# Substitutions in a minibinder for thiamine diphosphokinase

The target is thiamine diphosphokinase from Bacteroides heparinolyticus.

Target sequence: METNDGGGGQMTVKNIHNKAEAVVLANGEYPAHPLPSEVLAKAPYVVCCDGAADEYIRRGNIPDAIIGDGDSLSKENMLRYGHLLHRINDQETNDQTKAVNFLLAQGKQRIAILGATGKREDHTLG

Starting binder: QSSSSSMSFKIERKKGPIVIDLNLNGKKRELTVFLDSDGYTVEITRYKNGIDLKVRKLTKKELEQ

Computed backbone of the complex, before any changes:
């Protein structure tokens, strides 16, 4: 936290310590670095994108909402937590977008998006 | 699919949190996107009441720039 360049104000490392009112946990690589891990742990509201809920729950957490079609959730988690699932029937948007808009509709002003990178995302290509 | 006015941008080869300030329907919002791996970009399209957000890998061609 020591290095700064006087606040260029663009897409730099600033204001990352502001409290996020909510977190979107996407279904990429689960946060492993200290800062995003802390953001997730301190989040007052966590929305998981579909299959990310399985890993979040496996780590001892309970999401506040799950966005997706439910096909990626384990059967056990679907039975236990399916009531948290919101199926947004919008064929033109991805689950991350749906989760962010879900939070914006609730009036959340500060939203962090985590877990969006790192997984092998070439499954659709074969 | 509407012909709404929208804005999008790409963030090339940036690692770390990206803070995006938006004004949606007269209300200020702050999105913080954590790019924990190199080689990703963030694409955001702004609509009146919401956004379209995509985090994707840079193509091989984009990486060579």
């Amino acid at each position: 936290m020591e290095t700064n360049d006087g606040g260029g104000g663009q897409m730099t490392v600033k204001n990352i310590h502001n409290k996020a009112e909510a977190v979107v946990l996407a279904n990429g690589e689960y946060p492993a670095h200290p800062l995003p891990s802390e953001v997730l742990a301190k989040a007052p509201y966590v929305v998981c994108c579909d299959g990310a809920a399985d890993e979040y729950i496996r780590r001892g957490n309970i999401p506040d909402a799950i966005i997706g079609d439910g096909d990626s959730l384990s059967k056990e988690n679907m039975l236990r937590y399916g009531h948290l699932l919101h199926r947004i029937n919008d064929q033109e948007t991805n689950d991350q977008t749906k989760a962010v808009n879900f939070l914006l509709a609730q009036g959340k002003q500060r939203i962090a998006i985590l877990g969006a990178t790192g997984k092998r995302e070439d499954h659709t290509l074969g | 699919q509407s012909s709404s006015s929208s804005m999008s941008f790409k963030i090339e080869r940036k690692k770390g949190p990206i803070v995006i300030d938006l004004n949606l329907n007269g209300k200020k919002r702050e999105l913080t996107v954590f790019l924990d791996s190199d080689g990703y970009t963030v694409e955001i399209t702004r609509y009146k009441n919401g956004i379209d957000l995509k985090v994707r890998k840079l193509t091989k061609k984009e990486l060579e720039q």

All structures and binding effects here are computed and have not been tested experimentally.

## 1. I11A + F34H + L53A

This mutant ranks worse than the starting design, which remains the baseline. Binder F34, on strand 3, rests against target L35, P36, V39 and L114. The smaller, more polar histidine loses V39, plausibly a poorer fit for this hydrophobic patch. The pose moves, binder A53 hydrogen-bonds through its backbone to target Q96 instead of N94 and T97, and A11 grazes target V13. No single substitution can be assigned the blame.

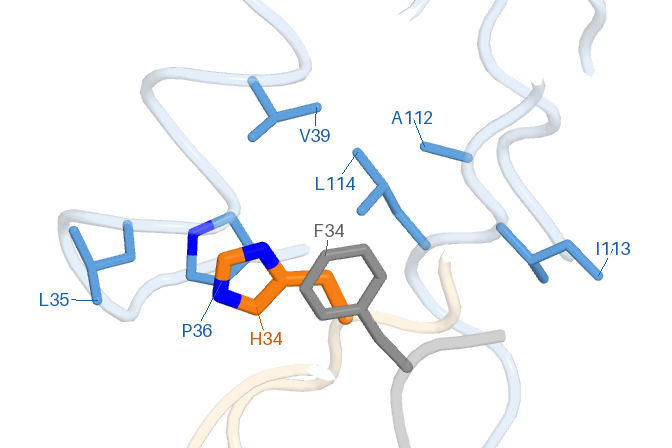
F34H beside target L35, P36, V39 and L114, with the old side chain gray, the new one orange and target residues blue. The close-ups each come from a single predicted structure, whose polar contacts are dashed; only those that persist from model to model count as bonds in the text.

## 2. D52N

The ranking is essentially unchanged, so the baseline stays. On binder strand 5, aspartate and asparagine both hydrogen-bond to target T97, despite a shift in pose. The negative charge appears dispensable.

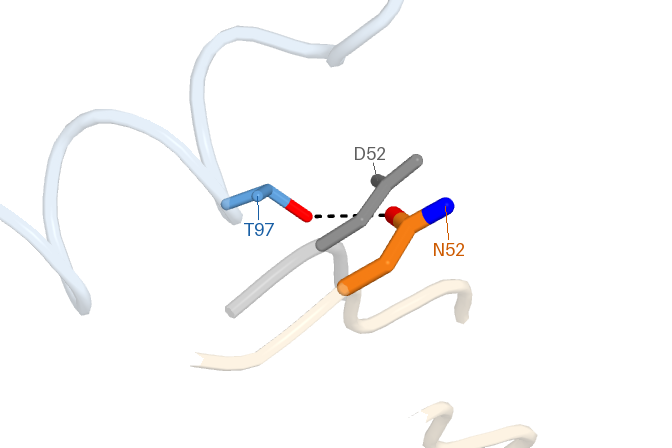
D52N with target T97.

## 3. Y40H

The calculation shows no real preference, and Y40 is retained. This tyrosine on binder strand 4 lies against target T117 and hydrogen-bonds to the backbone of G118. Histidine keeps only the T117 contact, suggesting that the bond is not essential.

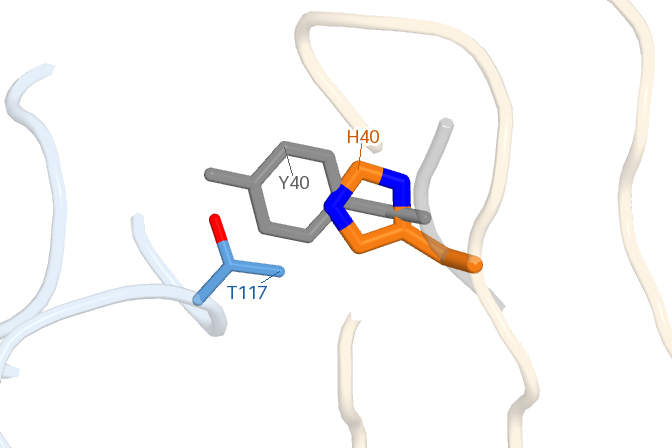
Y40H near target T117, with the old binder overlaid on the new pose.

## 4. D52E

D52E ranks level with the baseline and is set aside. The longer glutamate touches target T97 without forming aspartate's hydrogen bond. Apparently this binder position needs neither that particular bond nor, given D52N, a charge.

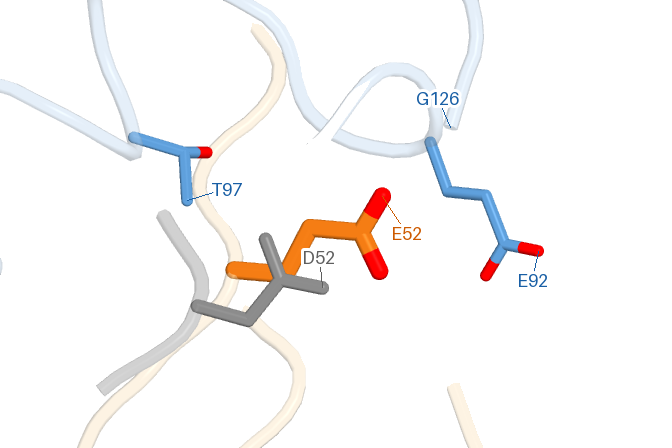
D52E with target E92, T97 and G126.

## 5. L31F

The mutant is neither favored nor disfavored, so leucine stays. Binder L31, on strand 3, contacts target I111, while phenylalanine also reaches V100, L104 and I113. This hydrophobic site has room for a ring, but the wider contact brings no predicted benefit, perhaps because leucine already covers it adequately.

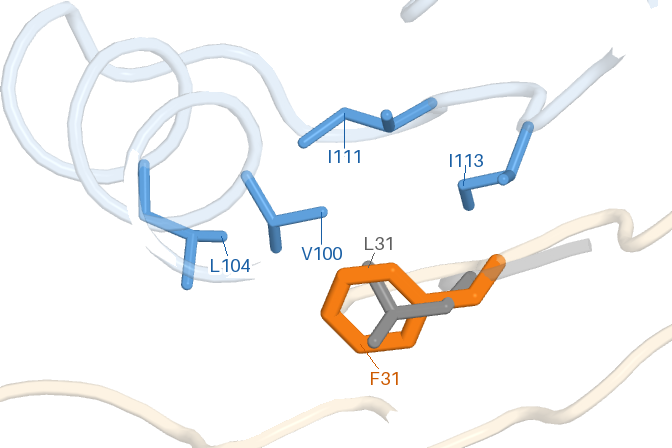
L31F among target V100, L104, I111 and I113.

## 6. V19Y + L35T + S37F

The calculation disfavors this combination, and it is dropped. Binder V19, on strand 2, brushes target K14 and I16, whereas tyrosine finds no lasting partner. In the binder loop after strand 3, T35 keeps leucine's contact with target T117, and F37 meets target H33 where serine only skimmed T117. The pose also changes, and the contacts identify no clear culprit.

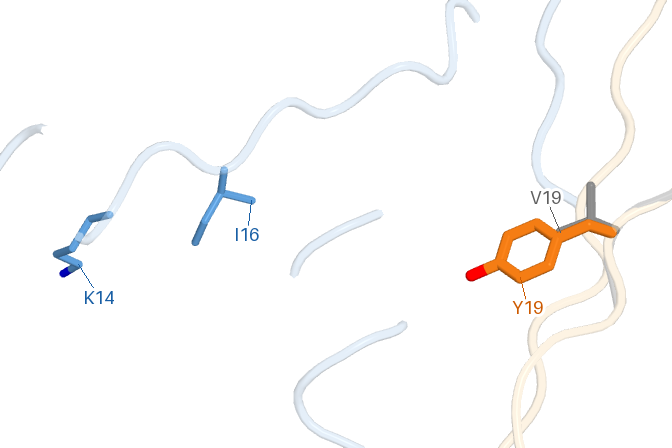
V19Y with target K14 and I16.

## 7. R29Q + L31V + Y40D

This mutant ranks far worse and is discarded. Binder R29, on strand 3, hydrogen-bonds to the backbone of target L104 and K108, but the shorter glutamine keeps only the K108 bond. Binder V31 touches target I113 instead of I111, and D40 stays against target T117 but loses the G118 bond.

Y40H lost that same bond harmlessly, so it is an unlikely explanation alone. The new negative charge or the shorter side chains on strand 3 could be responsible.

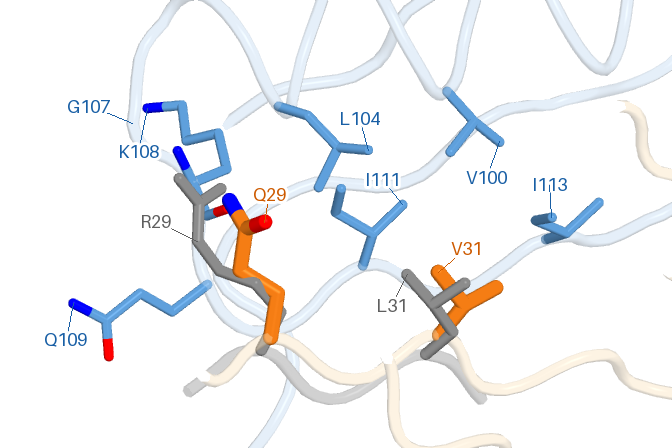
R29Q and L31V near target V100, L104, K108, Q109, I111 and I113.

## 8. E30D + Y40H + I51Q

These substitutions are strongly disfavored, leaving the baseline in place. The mutant has no reliable bound structure, so only the old contacts offer clues. Binder E30 pairs its backbone with target Q109 and I111, and aspartate is generally less suited to a strand. Binder I51, on strand 5, leans on target V100, a nonpolar partner that may suit glutamine poorly. Since Y40H was neutral alone, suspicion falls on these two.

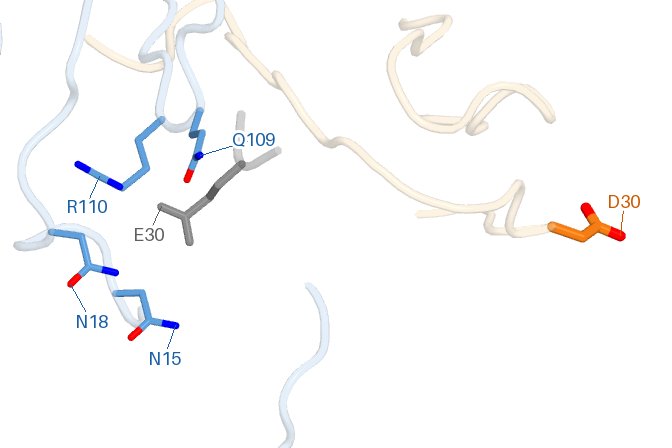
E30D near target N15, N18, Q109 and R110, with the mutant placed on the earlier design's pose.

## 9. D36E + T45K + I51V

The calculation favors this mutant, which becomes the baseline. Binder D36, in the loop after strand 3, touched target H33 and made a backbone hydrogen bond to T117. In the shifted pose, E36 contacts target P31, H33 and P36 and hydrogen-bonds to the backbone of A32 and H33. Glutamate's extra methylene may let its carboxylate reach this target loop.

Binder position 45, on strand 4, has no persistent target contact before or after. Binder V51 gives up target V100 but keeps its backbone bond to N101. E36 is an appealing explanation for the gain, though it is not tested alone.

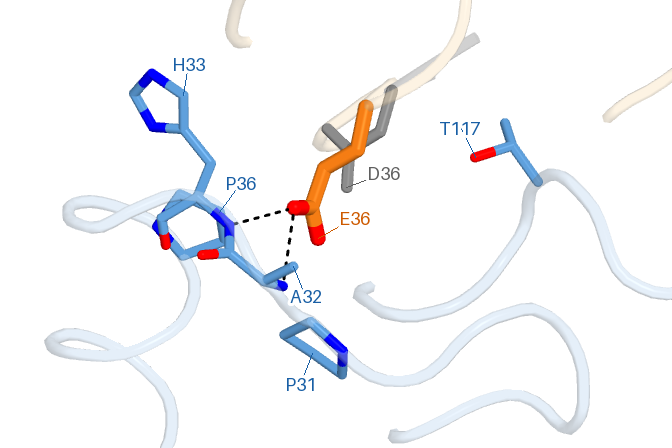
D36E with target P31, A32, H33, P36 and T117.

## 10. P17A

P17A ranks better and is carried forward into the baseline. The proline, on binder strand 2, only grazes target K14 and N15, and alanine has no stable contact, so the effect is probably indirect. Removing proline restores a backbone NH and may let the strand settle more easily.

The pose shifts, and binder loop residue Y47 now hydrogen-bonds to target D90 and lies against D90 and E92. Some contacts also disappear, including binder L24 with target L104.

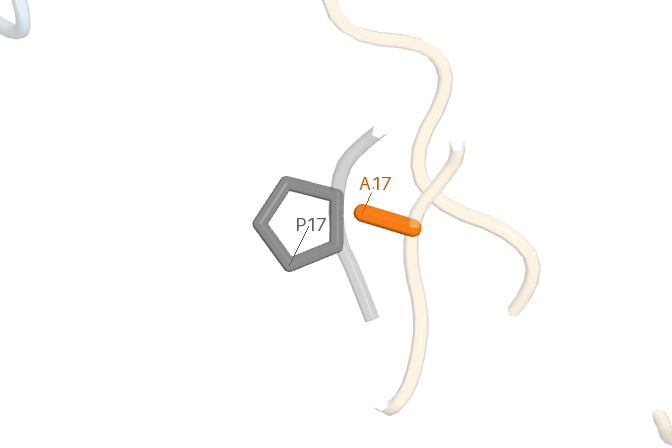
P17A with the old binder overlaid on the new pose and no target residue close enough to show.

## 11. S2N

S2N makes no appreciable difference to the ranking and is not kept. Neither polar side chain engages the target from this spot near the binder's N terminus.

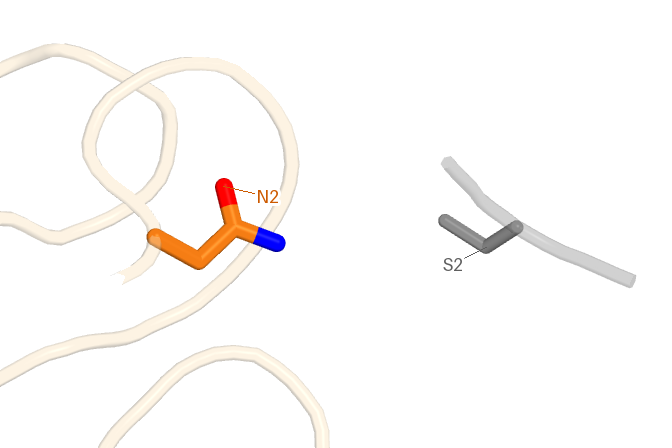
S2N, with the old binder superimposed on the new pose and no target residue near enough to draw.

## 12. E30R

Reversing this charge leaves the ranking about where it was, and the baseline stands. Glutamate and arginine both support the binder's backbone hydrogen bonds to target Q109 and I111. Strand pairing uses main-chain atoms, which probably explains the tolerance.

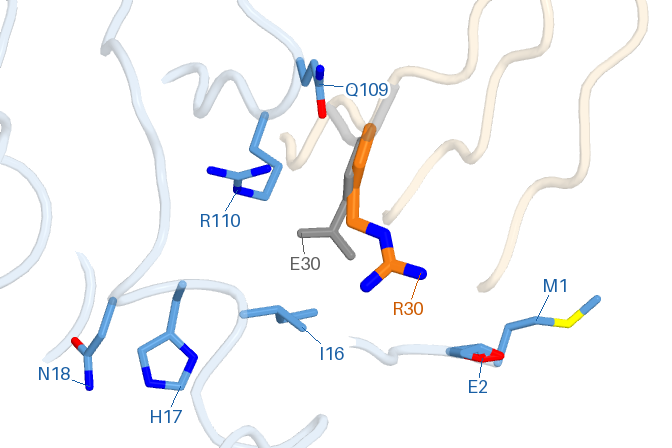
E30R near target I16, H17, N18, Q109 and R110.

## 13. K57R

The mutant ranks alongside the baseline and is not adopted. Lysine on binder strand 5 barely reaches target D122, and arginine makes similarly marginal contact with T124. There seems little to gain or lose at this edge.

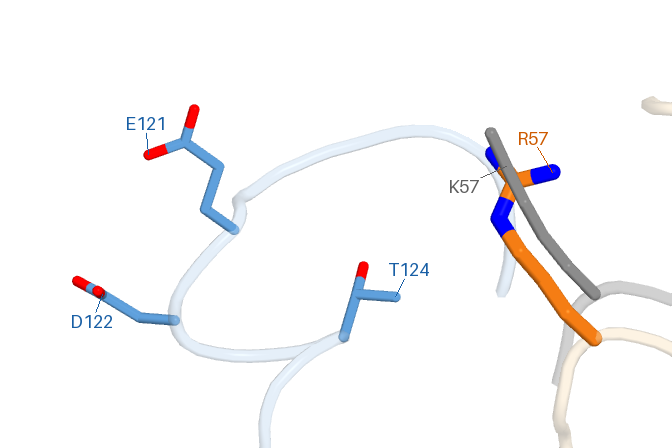
K57R with target E121, D122 and T124.

## 14. R29A + L31R + F34I

This combination ranks much worse and is abandoned. No trustworthy complex emerges, but all three substitutions alter contacts of binder strand 3. Alanine cannot make R29's side-chain hydrogen bonds, arginine brings a charge to the site beside target I111, and isoleucine removes the ring that lay on target L35, P36, V39, A112 and L114. Any of these could contribute.

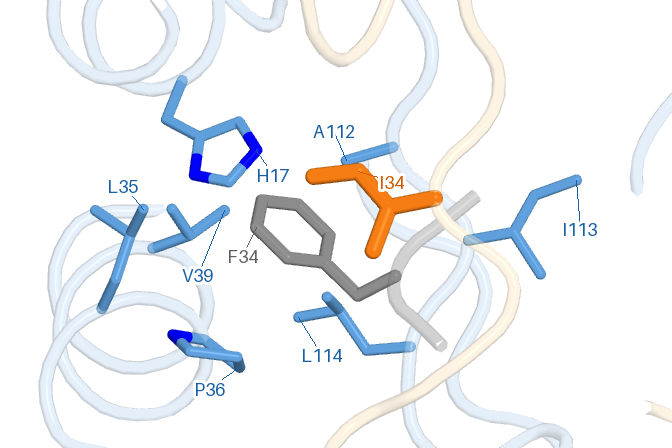
F34I with target L35, P36, V39, A112 and L114.

## 15. L31E

L31E is heavily disfavored by the calculation, so leucine remains. No dependable pose is found, and here one substitution is enough. Binder L31 sat against target I111, in the hydrophobic site that also accepted phenylalanine. Burying a carboxylate there would cost it its water with little in return, a likely reason for the result and a hint about L31R in mutant 14.

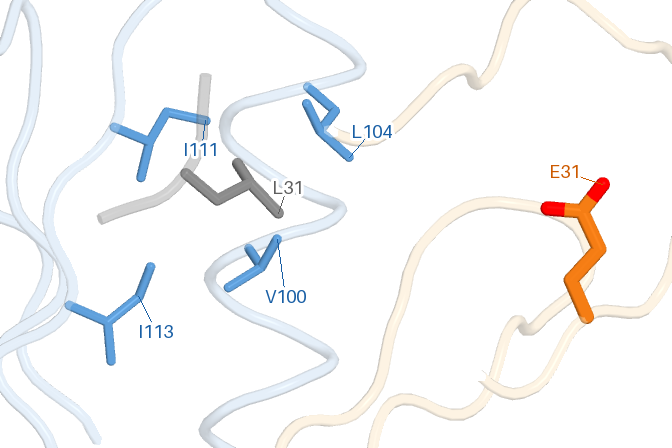
L31E near target V100, L104, I111 and I113, with the mutant placed on the earlier design's pose.

## 16. E30R + T32I + L35S

The calculation rates this mutant much like the baseline, which is retained. Binder R30 and I32 preserve the backbone pairing with target Q109, I111 and I113. Binder S35 replaces leucine's packing on target T117 with a backbone hydrogen bond. The loss of binder E36's hydrogen bond to the target H33 side chain and of binder L53's contact with target I113 has no evident net cost.

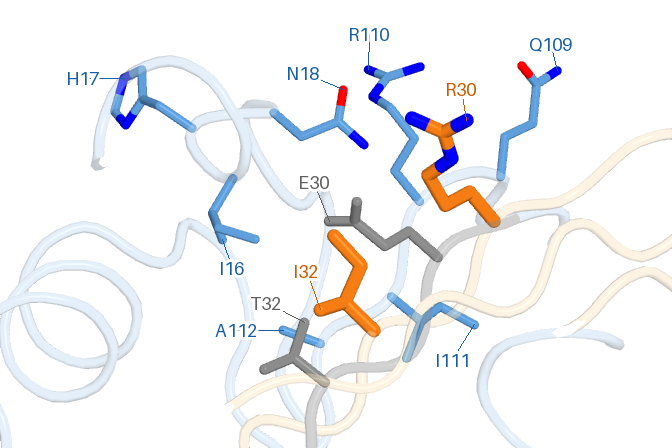
E30R and T32I near target H17, Q109, R110, I111 and A112.

## 17. S37D

No meaningful change in rank results, and serine stays. In its binder loop, S37 skims target T117 and G118, while aspartate has no regular partner. Neighboring E36 loses its contact with target P31 and its bonds to the backbone of A32 and H33. The neutral outcome cautions against crediting those bonds for the gain in mutant 9.

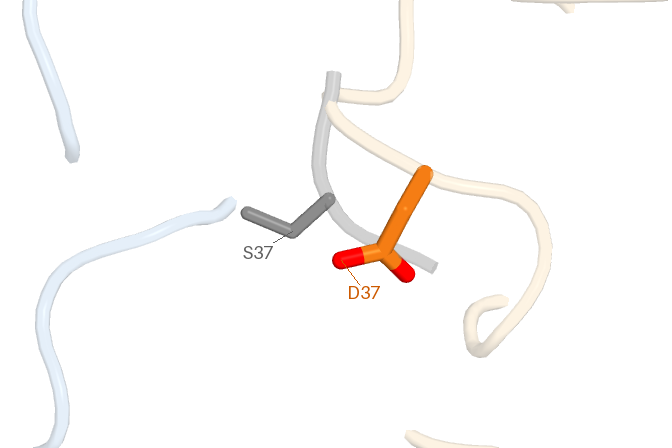
S37D, with the old binder overlaid on the new pose and no target residue within drawing range.

## 18. V51N

V51N ranks far worse and is not carried forward. Binder V51 makes a backbone hydrogen bond to target N101, whereas asparagine has no sustained contact. The pose moves, and binder Y47 loses target D90 and E92. Valine and isoleucine are hydrophobic, beta-branched residues that suit strands, so they may hold strand 5 and the preceding loop in place. This would also fit the result with I51Q in mutant 8.

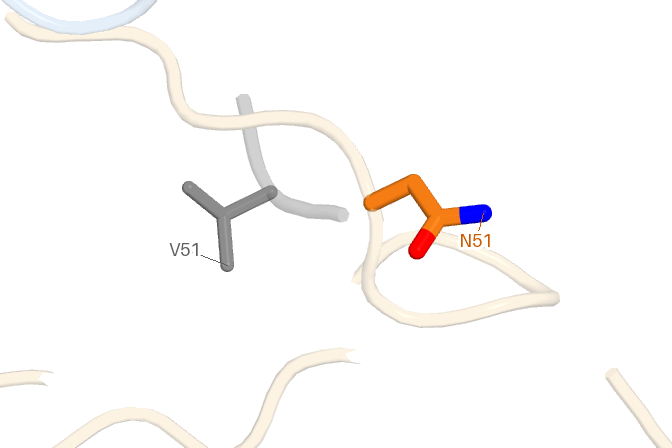
V51N, with the old binder laid over the new pose and no target residue close enough to include.

## What the predictions favor for this target

The best design carries P17A + D36E + T45K + I51V. It ranks far better than the start, and its interface is predicted with confidence.

Final binder: QSSSSSMSFKIERKKGAIVIDLNLNGKKRELTVFLESDGYTVEIKRYKNGVDLKVRKLTKKELEQ

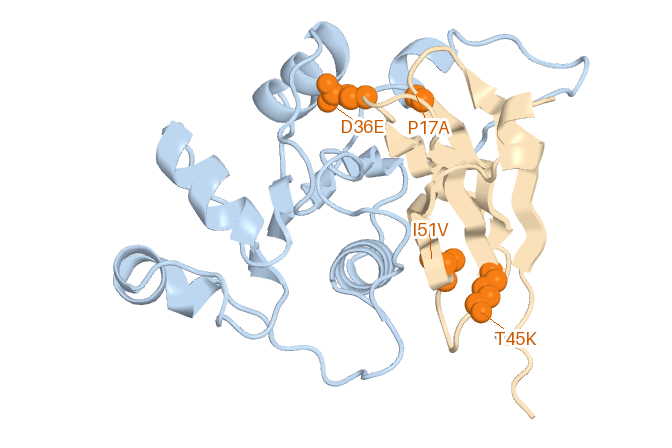
The final complex, with the target pale blue, the binder pale orange and side chains that differ from the start as orange spheres.

The modeled interface centers on binder strand 3, where positions 30, 32 and 34 pair through their backbones with target Q109, I111 and I113. The predictions allow varied side chains at 30 and 32 but favor a sizable hydrophobic one, leucine or phenylalanine, at 31. F34 on the hydrophobic patch around target V39 and L114 is worth keeping, as is R29 against the backbone of target L104 and K108, although both are changed only in combinations.

On binder strand 5, the predictions favor valine or isoleucine at 51, beside target N101, while 52 accepts aspartate, asparagine or glutamate near target T97. Alanine is preferred to proline at binder position 17. At the edges, binder E36 meets the target loop from P31 to H33, and binder Y47 and K48 engage target D90 through a hydrogen bond and a salt bridge, respectively, though the value of each contact is unproven.

The clearest things to avoid are a charge at binder position 31 and a polar amide at 51.